The binder covered a surface of a pentapeptide repeat-containing protein from Gloeobacterales, formed mostly by loops in which hydrophobic side chains lay among polar and charged ones. All structures and changes in binding were computed, and none was measured experimentally.

Target sequence: MQQPLAFDVRAFAARFLAQPAPDRLRTLQQLGLSRYSLFLTQMALTPANIVVAARFLGNPDRVKFPDLRGVELAGLDLSGVNWIRGDLSSADLHHCKLIRADLLFVRFDRANLSGADLGGATLNETRWSGTLVDGCHFGTGHGLTAAQRYDLQARGGQFAKGDFANAQP

Starting binder: SKEELRRRAEAVIEKHERILERAERAGEDDAAEDTRTLLEQLRIILKKIESYTDAEVSRFERFVEEFA

Modelled complex:
């Protein structure tokens, strides 16, 4: 019996995640995935991350947005990452640095962002249903609605003083 | 300007409505779903455009141009 292509893709993803960052970058360049290299070259080899990496490596020309559901990236410095339109549902991002990240239209549903640093991030049209944010630093929270800011703050999110900080004109 | 953002977003929506129709006819389910998601995002921009600050208008103009 021949193994399905899906099995081969997971073996490829595991091998990719076992390689040092320069080797991963070369592979991503060959596949046209360099725009995602900031996180793909830093991902740890874990069972969850093999599943995630396979989404990119299995059909590189079909990747239209970062599908990072369930990804494990805790503690990484991903400052400046471009995750626009990304799905980070159920991701483990606790203690990540996401300083000045572009998070436009990102879903964080049920993700763990506890202790993460989002200072200066673009947060327009983000979704936060069930997201853990205790100790998460949002900076000024630019792009969040007043209702979102209130809700995230009630969940332990931290905001710096700025346009949203109850300032009187 | 908000008027320019509206005009560009409407043009990009029309383009991708045609792309969606072709993907649906071809049975390309993943391409169709991605296109539906983009269309929803563009329509959110149009719904909220009057509330945007100048900085937000500039950011969304760059987003829309990516899909022109």
């Amino acid at each position: 019996m021949q193994q399905p292509l899906a099995f081969d893709v997971r073996a490829f993803a595991a091998r990719f995640l076992a390689q040092p960052a320069p080797d991963r970058l070369r592979t991503l360049q060959q596949l046209g995935l360099s725009r995602y290299s900031l996180f793909l070259t830093q991902m740890a080899l874990t069972p969850a991350n093999i599943v995630v990496a396979a989404r990119f490596l299995g059909n590189p020309d079909r990747v239209k947005f970062p599908d990072l559901r369930g990804v494990e990236l805790a503690g990484l410095d991903l400052s400046g990452v471009n995750w626009i339109r990304g799905d980070l549902s159920s991701a483990d991002l606790h203690h990540c640095k996401l300083i000045r990240a572009d998070l436009l239209f990102v879903r964080f549903d049920r993700a763990n962002l506890s202790g993460a640093d989002l200072g200066g991030a673009t947060l327009n049209e983000t979704r936060w249903s069930g997201t853990l944010v205790d100790g998460c630093h949002f900076g000024t929270g630019h792009g969040l609605t007043a209702a979102q800011r209130y809700d995230l703050q009630a969940r332990g999110g931290q905001f710096a003083k700025g346009d949203f900080a109850n300032a009187q004109p | 300007s908000k008027e320019e953002l509206r005009r560009r977003a409407e043009a990009v929506i029309e383009k991708h409505e045609r792309i969606l129709e072709r993907a649906e006819r071809a049975g390309e389910d993943d391409a169709a779903e991605d296109t539906r998601t983009l269309l929803e995002q563009l329509r959110i921009i149009l719904k909220k455009i009057e509330s945007y600050t100048d900085a937000e208008v500039s950011r969304f103009e760059r987003f829309v141009e990516e899909f022109a």

The starting design, a 68-residue minibinder, met the target with its second and third helices. Binder helix 2 ran past target K64, R85, F105 and E125, while helix 3 covered target I84, R85, D102, L104, F105 and N124. Each candidate was made from and compared with the best design so far, called the parent. Mutations always refer to the binder.

## Candidate 1

With K48N in helix 2 and R59Y and F67Y in helix 3, the predicted effect was negative. N48 replaced a salt bridge to target E125 with a hydrogen bond. Y59 did likewise at target D102 and also lay against L104 and T122, while Y67 added a hydrogen bond to target R85. The new contacts may not have compensated for the lost charge pairs.

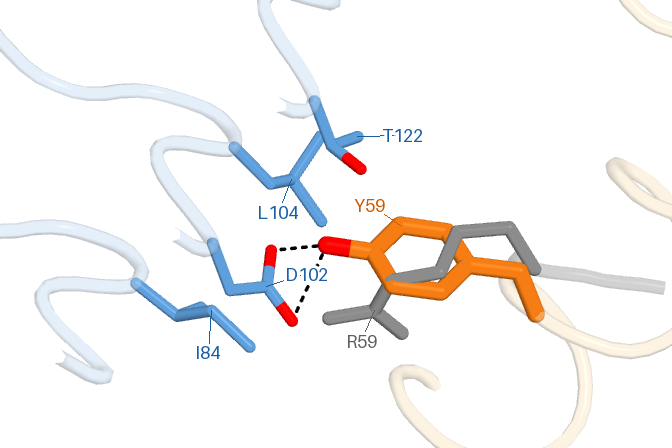
R59Y near target D102, L104 and T122, with the old side chain gray, the new one orange and target residues blue. Here and below, any dashes link polar atoms that lie close in one sampled model; only those that persist from model to model count as bonds in the text.

## Candidate 2

L38F, Q41A and I45L, all in helix 2, had a strongly negative predicted effect. The binder could not be placed reliably. In the parent, these positions covered target R85 and F105, and Q41 hydrogen-bonded to R85, which alanine's side chain cannot do.

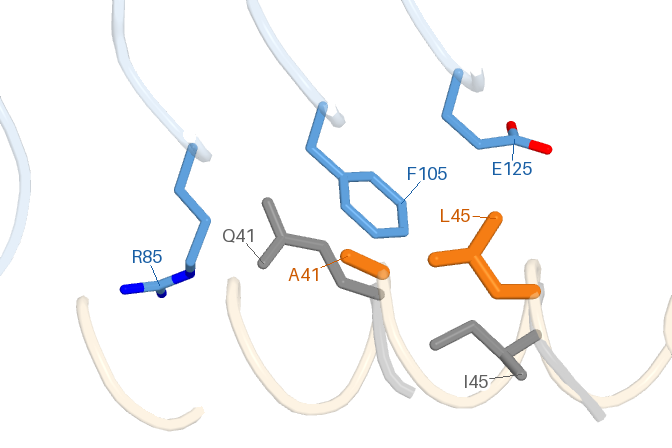
Q41A and I45L overlaid on the parent's pose, near target R85, F105 and E125.

## Candidate 3

The candidate carrying E56D, E66K and F67Y in helix 3 was predicted to bind more weakly. D56 kept the hydrogen bond to target N124 and added one to H142, K66 made no lasting contact, and Y67 traded packing against target R85 for a hydrogen bond. Binder R59 lost its salt bridge to target D102, and binder I45 left target F105, possibly offsetting the gains.

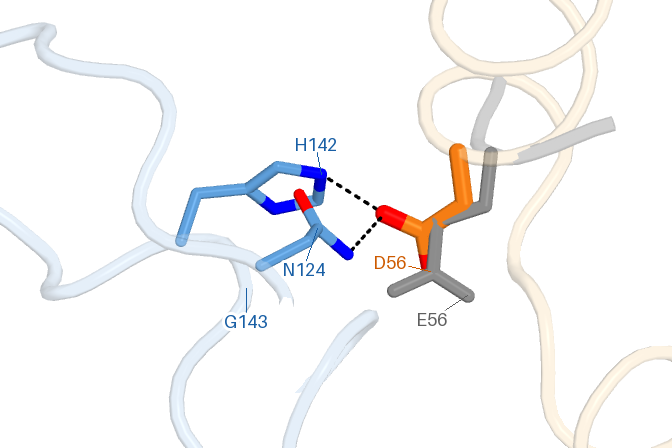
E56D beside target N124 and H142.

## Candidate 4

E50D in helix 2, with F60L and R62K in helix 3, was predicted to weaken binding greatly. Binder positions 50 and 62 had no persistent contacts before or after. F60 had rested against target L104, F105 and N124, whereas the smaller leucine reached only L104, making loss of the ring the likeliest cause.

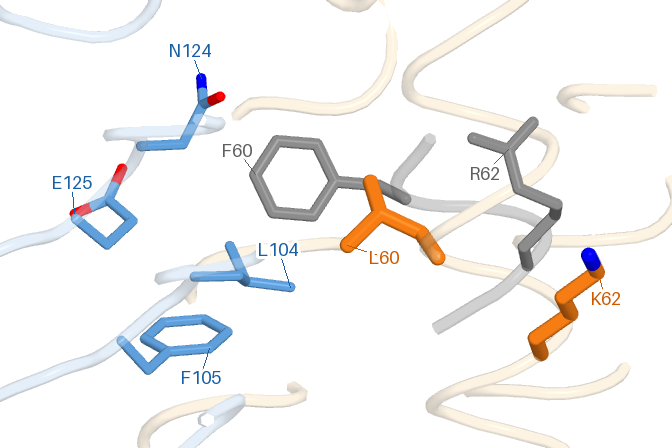
F60L and R62K, with target L104, F105 and N124.

## Candidate 5

E14R in helix 1, with E56D and R59I in helix 3, had a positive predicted effect, and this candidate became the parent. I59 gave up the salt bridge to target D102 and settled against L104 and T122, nonpolar surface suited to a branched hydrocarbon. D56 still bonded to target N124, and R14 stayed outside the interface. The new packing may have helped, although binder I44 and I45 lost contact with target F105.

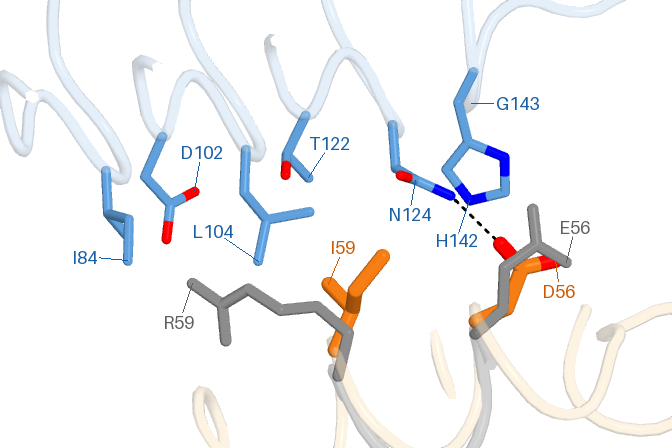
R59I and E56D near target D102, L104, T122 and N124.

## Candidate 6

Combining I44V in helix 2, T53A in the following loop and F67Y in helix 3 gave a large negative predicted effect. Position 44 shifted from target E125 to F105, A53 lost a marginal contact with target H142, and Y67 hydrogen-bonded to target R85. Binder F60 lost target F105, as in candidate 1. All candidates containing F67Y fared worse, though it was never tested alone.

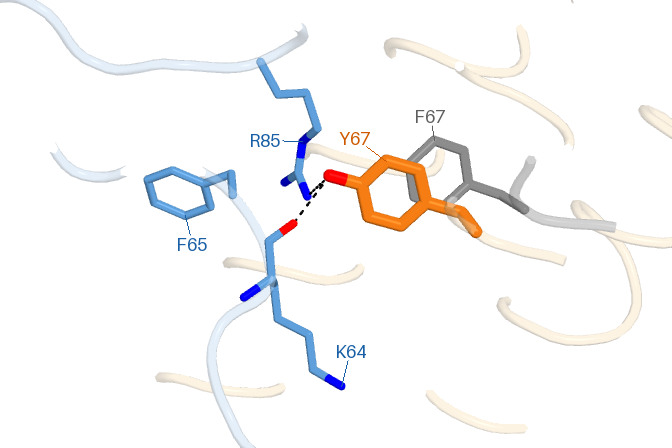
F67Y near target K64, F65 and R85.

## Candidate 7

With D34K and L38E in helix 2 and F60L and R62L in helix 3, the binder was predicted to bind far more weakly. No dependable complex emerged. K34 introduced positive charge near target K64 and R85, E38 replaced a nonpolar neighbor of R85, and L60 again removed the ring. Any of these could have contributed.

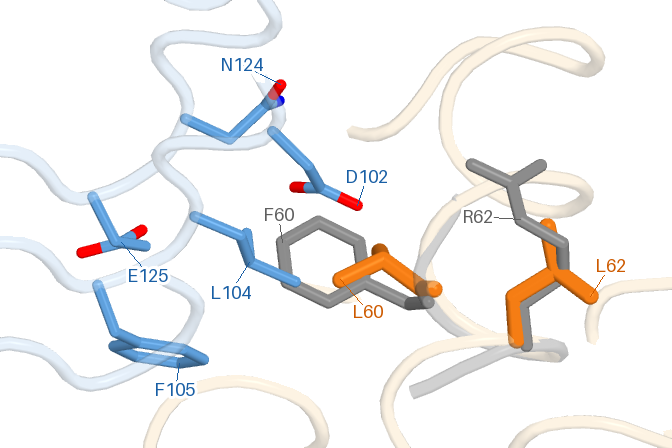
F60L and R62L superimposed on the parent's pose, near target D102, L104 and F105.

## Candidate 8

The predicted effect of D56E, F63M and E66M in helix 3 was negative. F63 had spanned target I84, R85, L104 and F105. The flexible methionine missed L104, and binder F60 lost target F105. E56 made more contact with target N124 and H142, while M66 stayed clear of the target. Poorer coverage of the hydrophobic patch plausibly outweighed the additions.

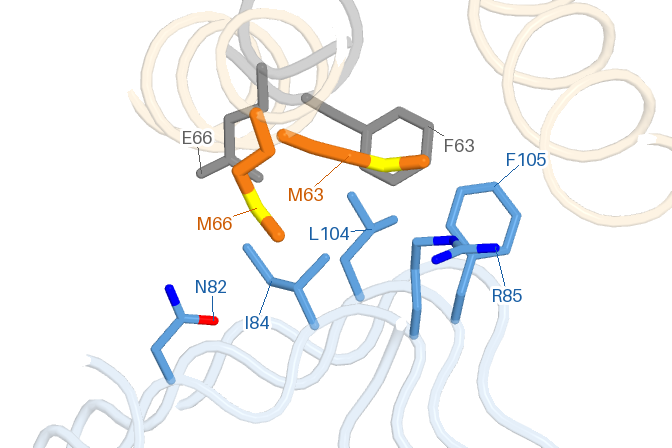
F63M and E66M, with target I84, R85, L104 and F105.

## Candidate 9

E4S in helix 1, E28D in the following loop and D34N in helix 2 gave a binder predicted to bind more tightly, and all were retained. D28 formed a salt bridge with target R62, which E28 had not engaged. Where D34 had only grazed the target, N34 lay against K64 and hydrogen-bonded to R85. S4 remained outside the interface, so the gain probably arose at position 28, position 34 or both.

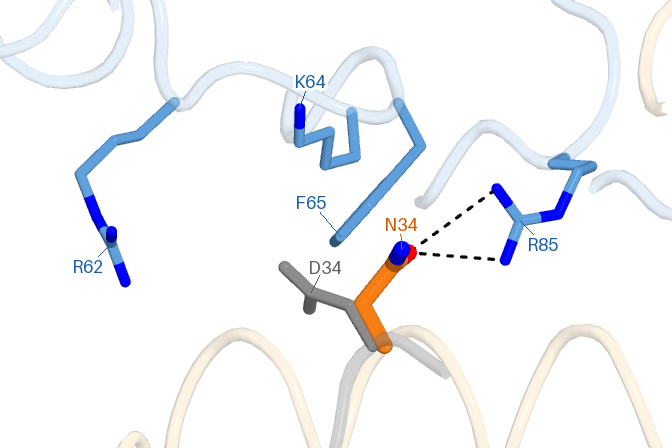
D34N near target R62, K64 and R85.

## Candidate 10

For R22E in helix 1 with A55K, E66K and F67D in helix 3, the predicted effect was positive, yielding a new parent. K55 extended along target H142, which alanine had scarcely reached, and binder D56 gained a hydrogen bond to that histidine. Position 67 moved from target R85 to I84, while E22 and K66 made no stable contacts. Closer engagement of H142 was one possible explanation.

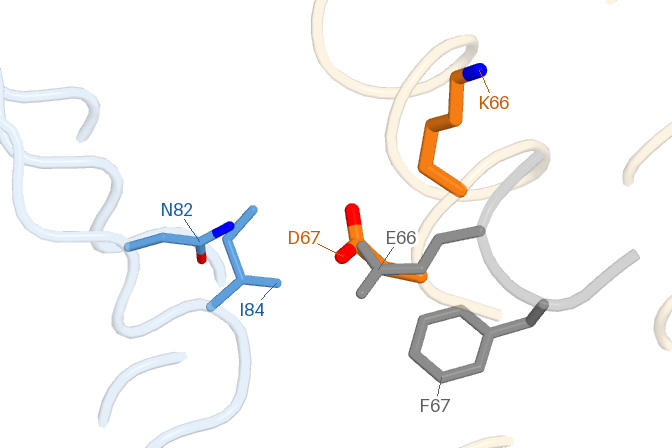
F67D and E66K near target N82 and I84, with the old binder laid onto the new pose.

## Candidate 11

N34D and L38Y in helix 2, together with F63D in helix 3, were predicted to weaken binding sharply. D34 lost the contacts with target K64 and R85, although Y38 still touched R85. D63 only brushed target I84 and R85 and no longer reached L104 or F105. A short, charged side chain was probably a poor cover for this largely nonpolar patch.

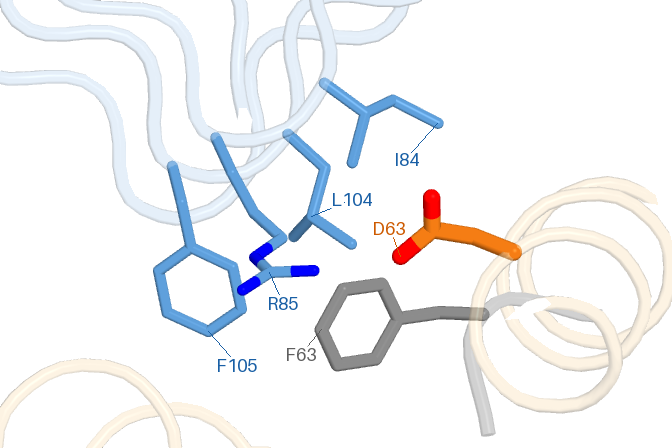
F63D facing target I84, R85, L104 and F105.

## Candidate 12

The candidate with N34V in helix 2 and D56Y and F63K in helix 3 was predicted to bind much more weakly. Its position on the target was uncertain. The mutations replaced side chains that had hydrogen-bonded to target R85, N124 and H142, and exchanged the central ring for a positive charge likely to be unwelcome beside R85.

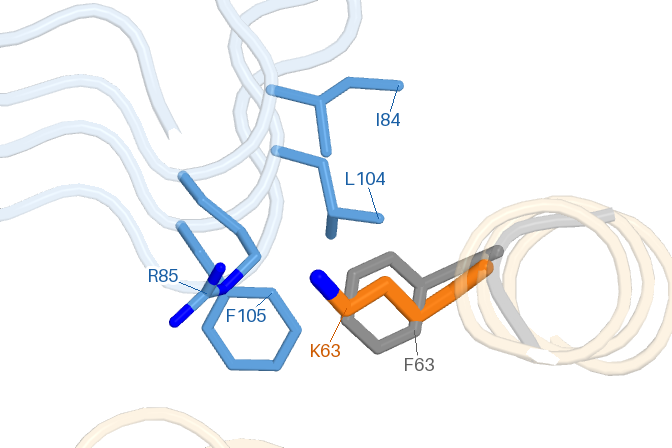
F63K overlaid on the parent's pose, near target I84, R85, L104 and F105.

## Candidate 13

D30Y in helix 2, Y52V in the following loop and F63I in helix 3 produced a large negative predicted effect. Y30 merely skimmed target R62 and F65, and position 52 remained unengaged. I63 kept target R85 and F105 but lost I84 and L104, and the binder shifted. Hydrophobicity alone appeared insufficient at position 63.

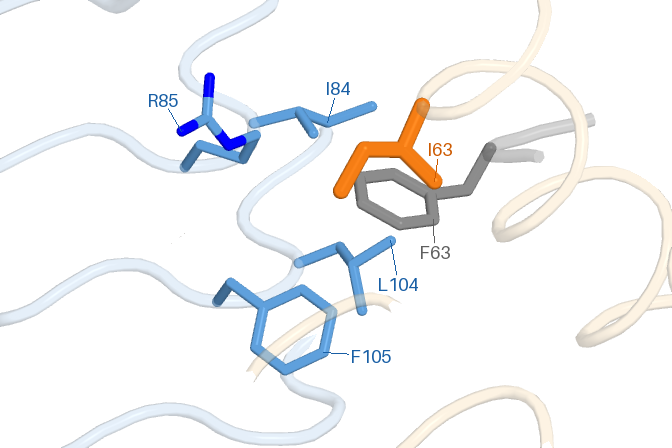
F63I with target I84, R85, L104 and F105.

## Candidate 14

With Y52S in the loop and I59V and F63V in helix 3, predicted binding was far weaker. V59 preserved the contacts with target L104 and T122, and S52 made none, but V63 reached only target I84. The binder shifted again, and its N34 and L38 lost their hold on target R85. Valine was probably too small to replace the ring.

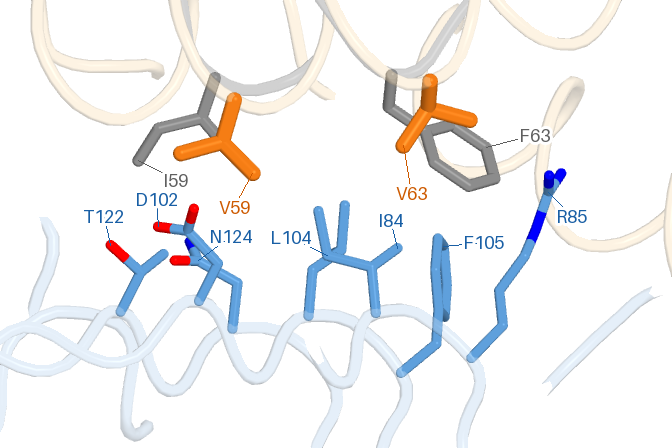
F63V and I59V near target I84, L104, F105 and T122.

## Candidate 15

S4E in helix 1, K48R in helix 2, and K55E and F60L in helix 3 had a negative predicted effect. R48 preserved the salt bridge to target E125, E55 hydrogen-bonded to target H142, and E4 stayed outside the interface. L60 again reached only target L104, consistent with a cost for removing the ring. Binder D56 also lost its bond to H142.

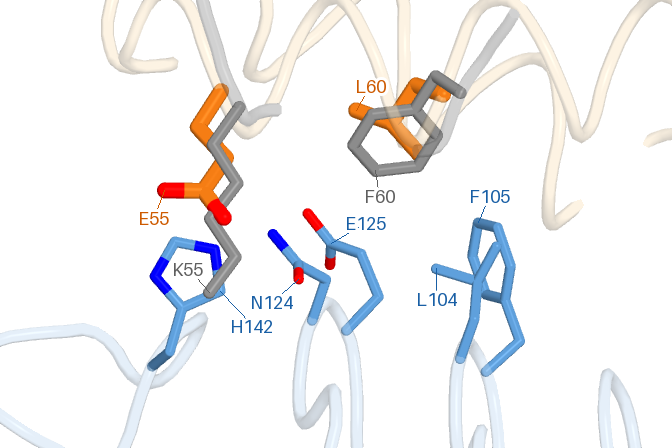
F60L and K55E near target L104, F105, N124 and H142.

## Candidate 16

L38F and K48P in helix 2, plus K55R in helix 3, gave a candidate predicted to bind far more weakly. F38 still lay against target R85, and R55 added hydrogen bonds to target T122 and the G120 backbone. Proline, however, removed the salt bridge to target E125 and may have distorted the helix.

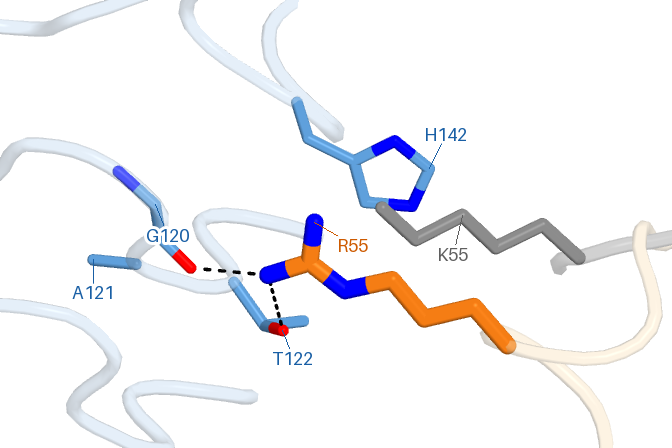
K55R beside target G120, T122 and H142.

## Candidate 17

The predicted effect of L38F and S51H in helix 2 with K55R in helix 3 was strongly negative. F38 kept target R85, H51 reached target P169, and R55 hydrogen-bonded to target H142. Only the contact between binder D67 and target I84 disappeared, so the contacts did not explain a decline this large. L38F and K55R were shared with candidate 16, leaving both under suspicion.

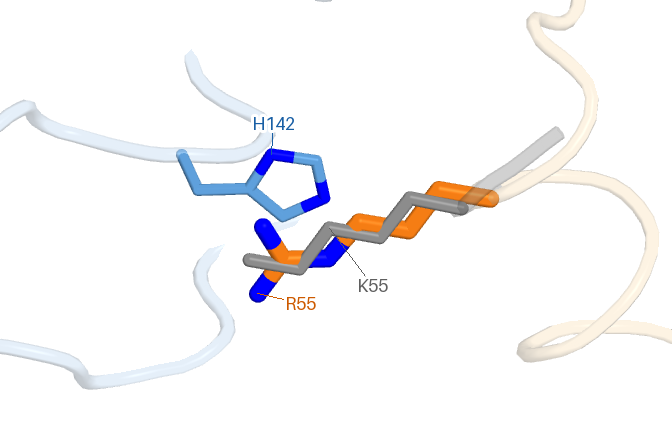
K55R beside target H142.

## Candidate 18

N34F in helix 2, with D56S and F63N in helix 3, was predicted to weaken binding severely. No binding arrangement could be assigned with confidence. F34 could not reproduce the side-chain hydrogen bond to target R85, S56 shortened the reach toward target N124 and H142, and N63 offered little nonpolar surface to target L104 and F105.

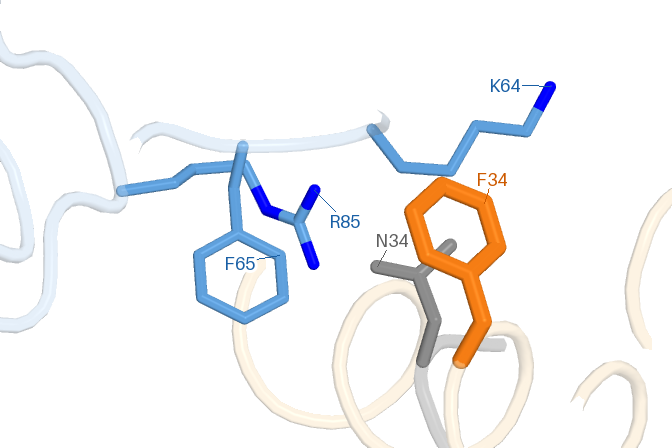
N34F superimposed on the parent's pose, near target K64, F65 and R85.

## Candidate 19

For A31L in helix 2 with D54P and K55V in helix 3, the predicted effect was neutral, and the parent was kept. L31 only grazed target R62 and K64, and position 54 remained outside the interface. V55 rested against target H142 as lysine had, suggesting that this contact did not require a positive charge.

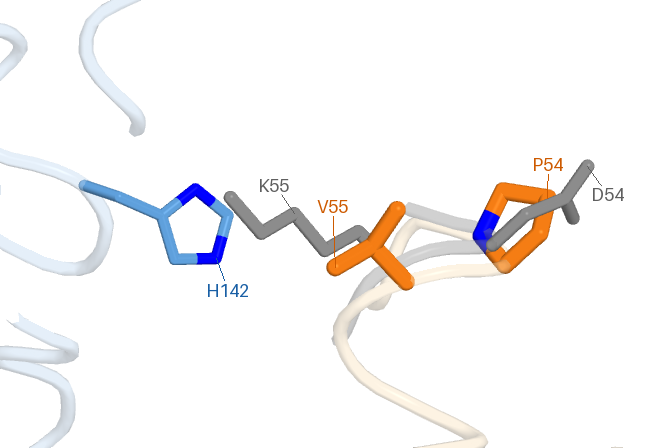
K55V and D54P, with target H142.

## Final design and interface requirements

Candidate 10 was the best design overall. It had a confidently modelled interface and was predicted to bind far more tightly than the starting binder. It carried E4S, E14R, R22E, E28D, D34N, A55K, E56D, R59I, E66K and F67D.

Final binder: SKESLRRRAEAVIRKHERILEEAERAGDDDAAENTRTLLEQLRIILKKIESYTDKDVSIFERFVEKDA

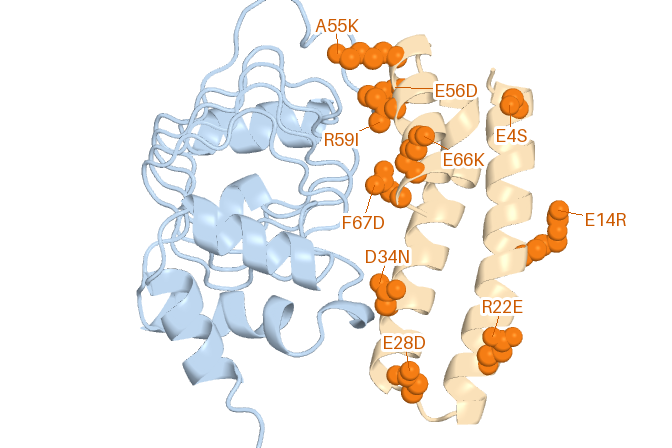
The final complex, with the target pale blue, the binder pale orange and side chains that differ from the start shown as orange spheres.

Because mutations were always combined, individual preferences remained inferences. The predictions favored phenylalanine at binder positions 60 and 63, together covering target I84, R85, L104 and F105, with a branched hydrophobic residue, I59, against target L104 and T122. Around target R85, they favored binder L38 and the neutral hydrogen-bonding amides N34 and Q41.

At the edges, the favored design paired binder D28 with target R62 and binder K48 with target E125. Binder D56 hydrogen-bonded to target N124 and H142, and either lysine or valine at position 55 covered H142.

The predictions disfavored smaller or charged replacements for either central phenylalanine, aromatic or acidic residues at position 38, loss of the positive charge at 48, and tyrosine at 67. Extra peripheral hydrogen bonds did not rescue candidates that covered less of the hydrophobic patch.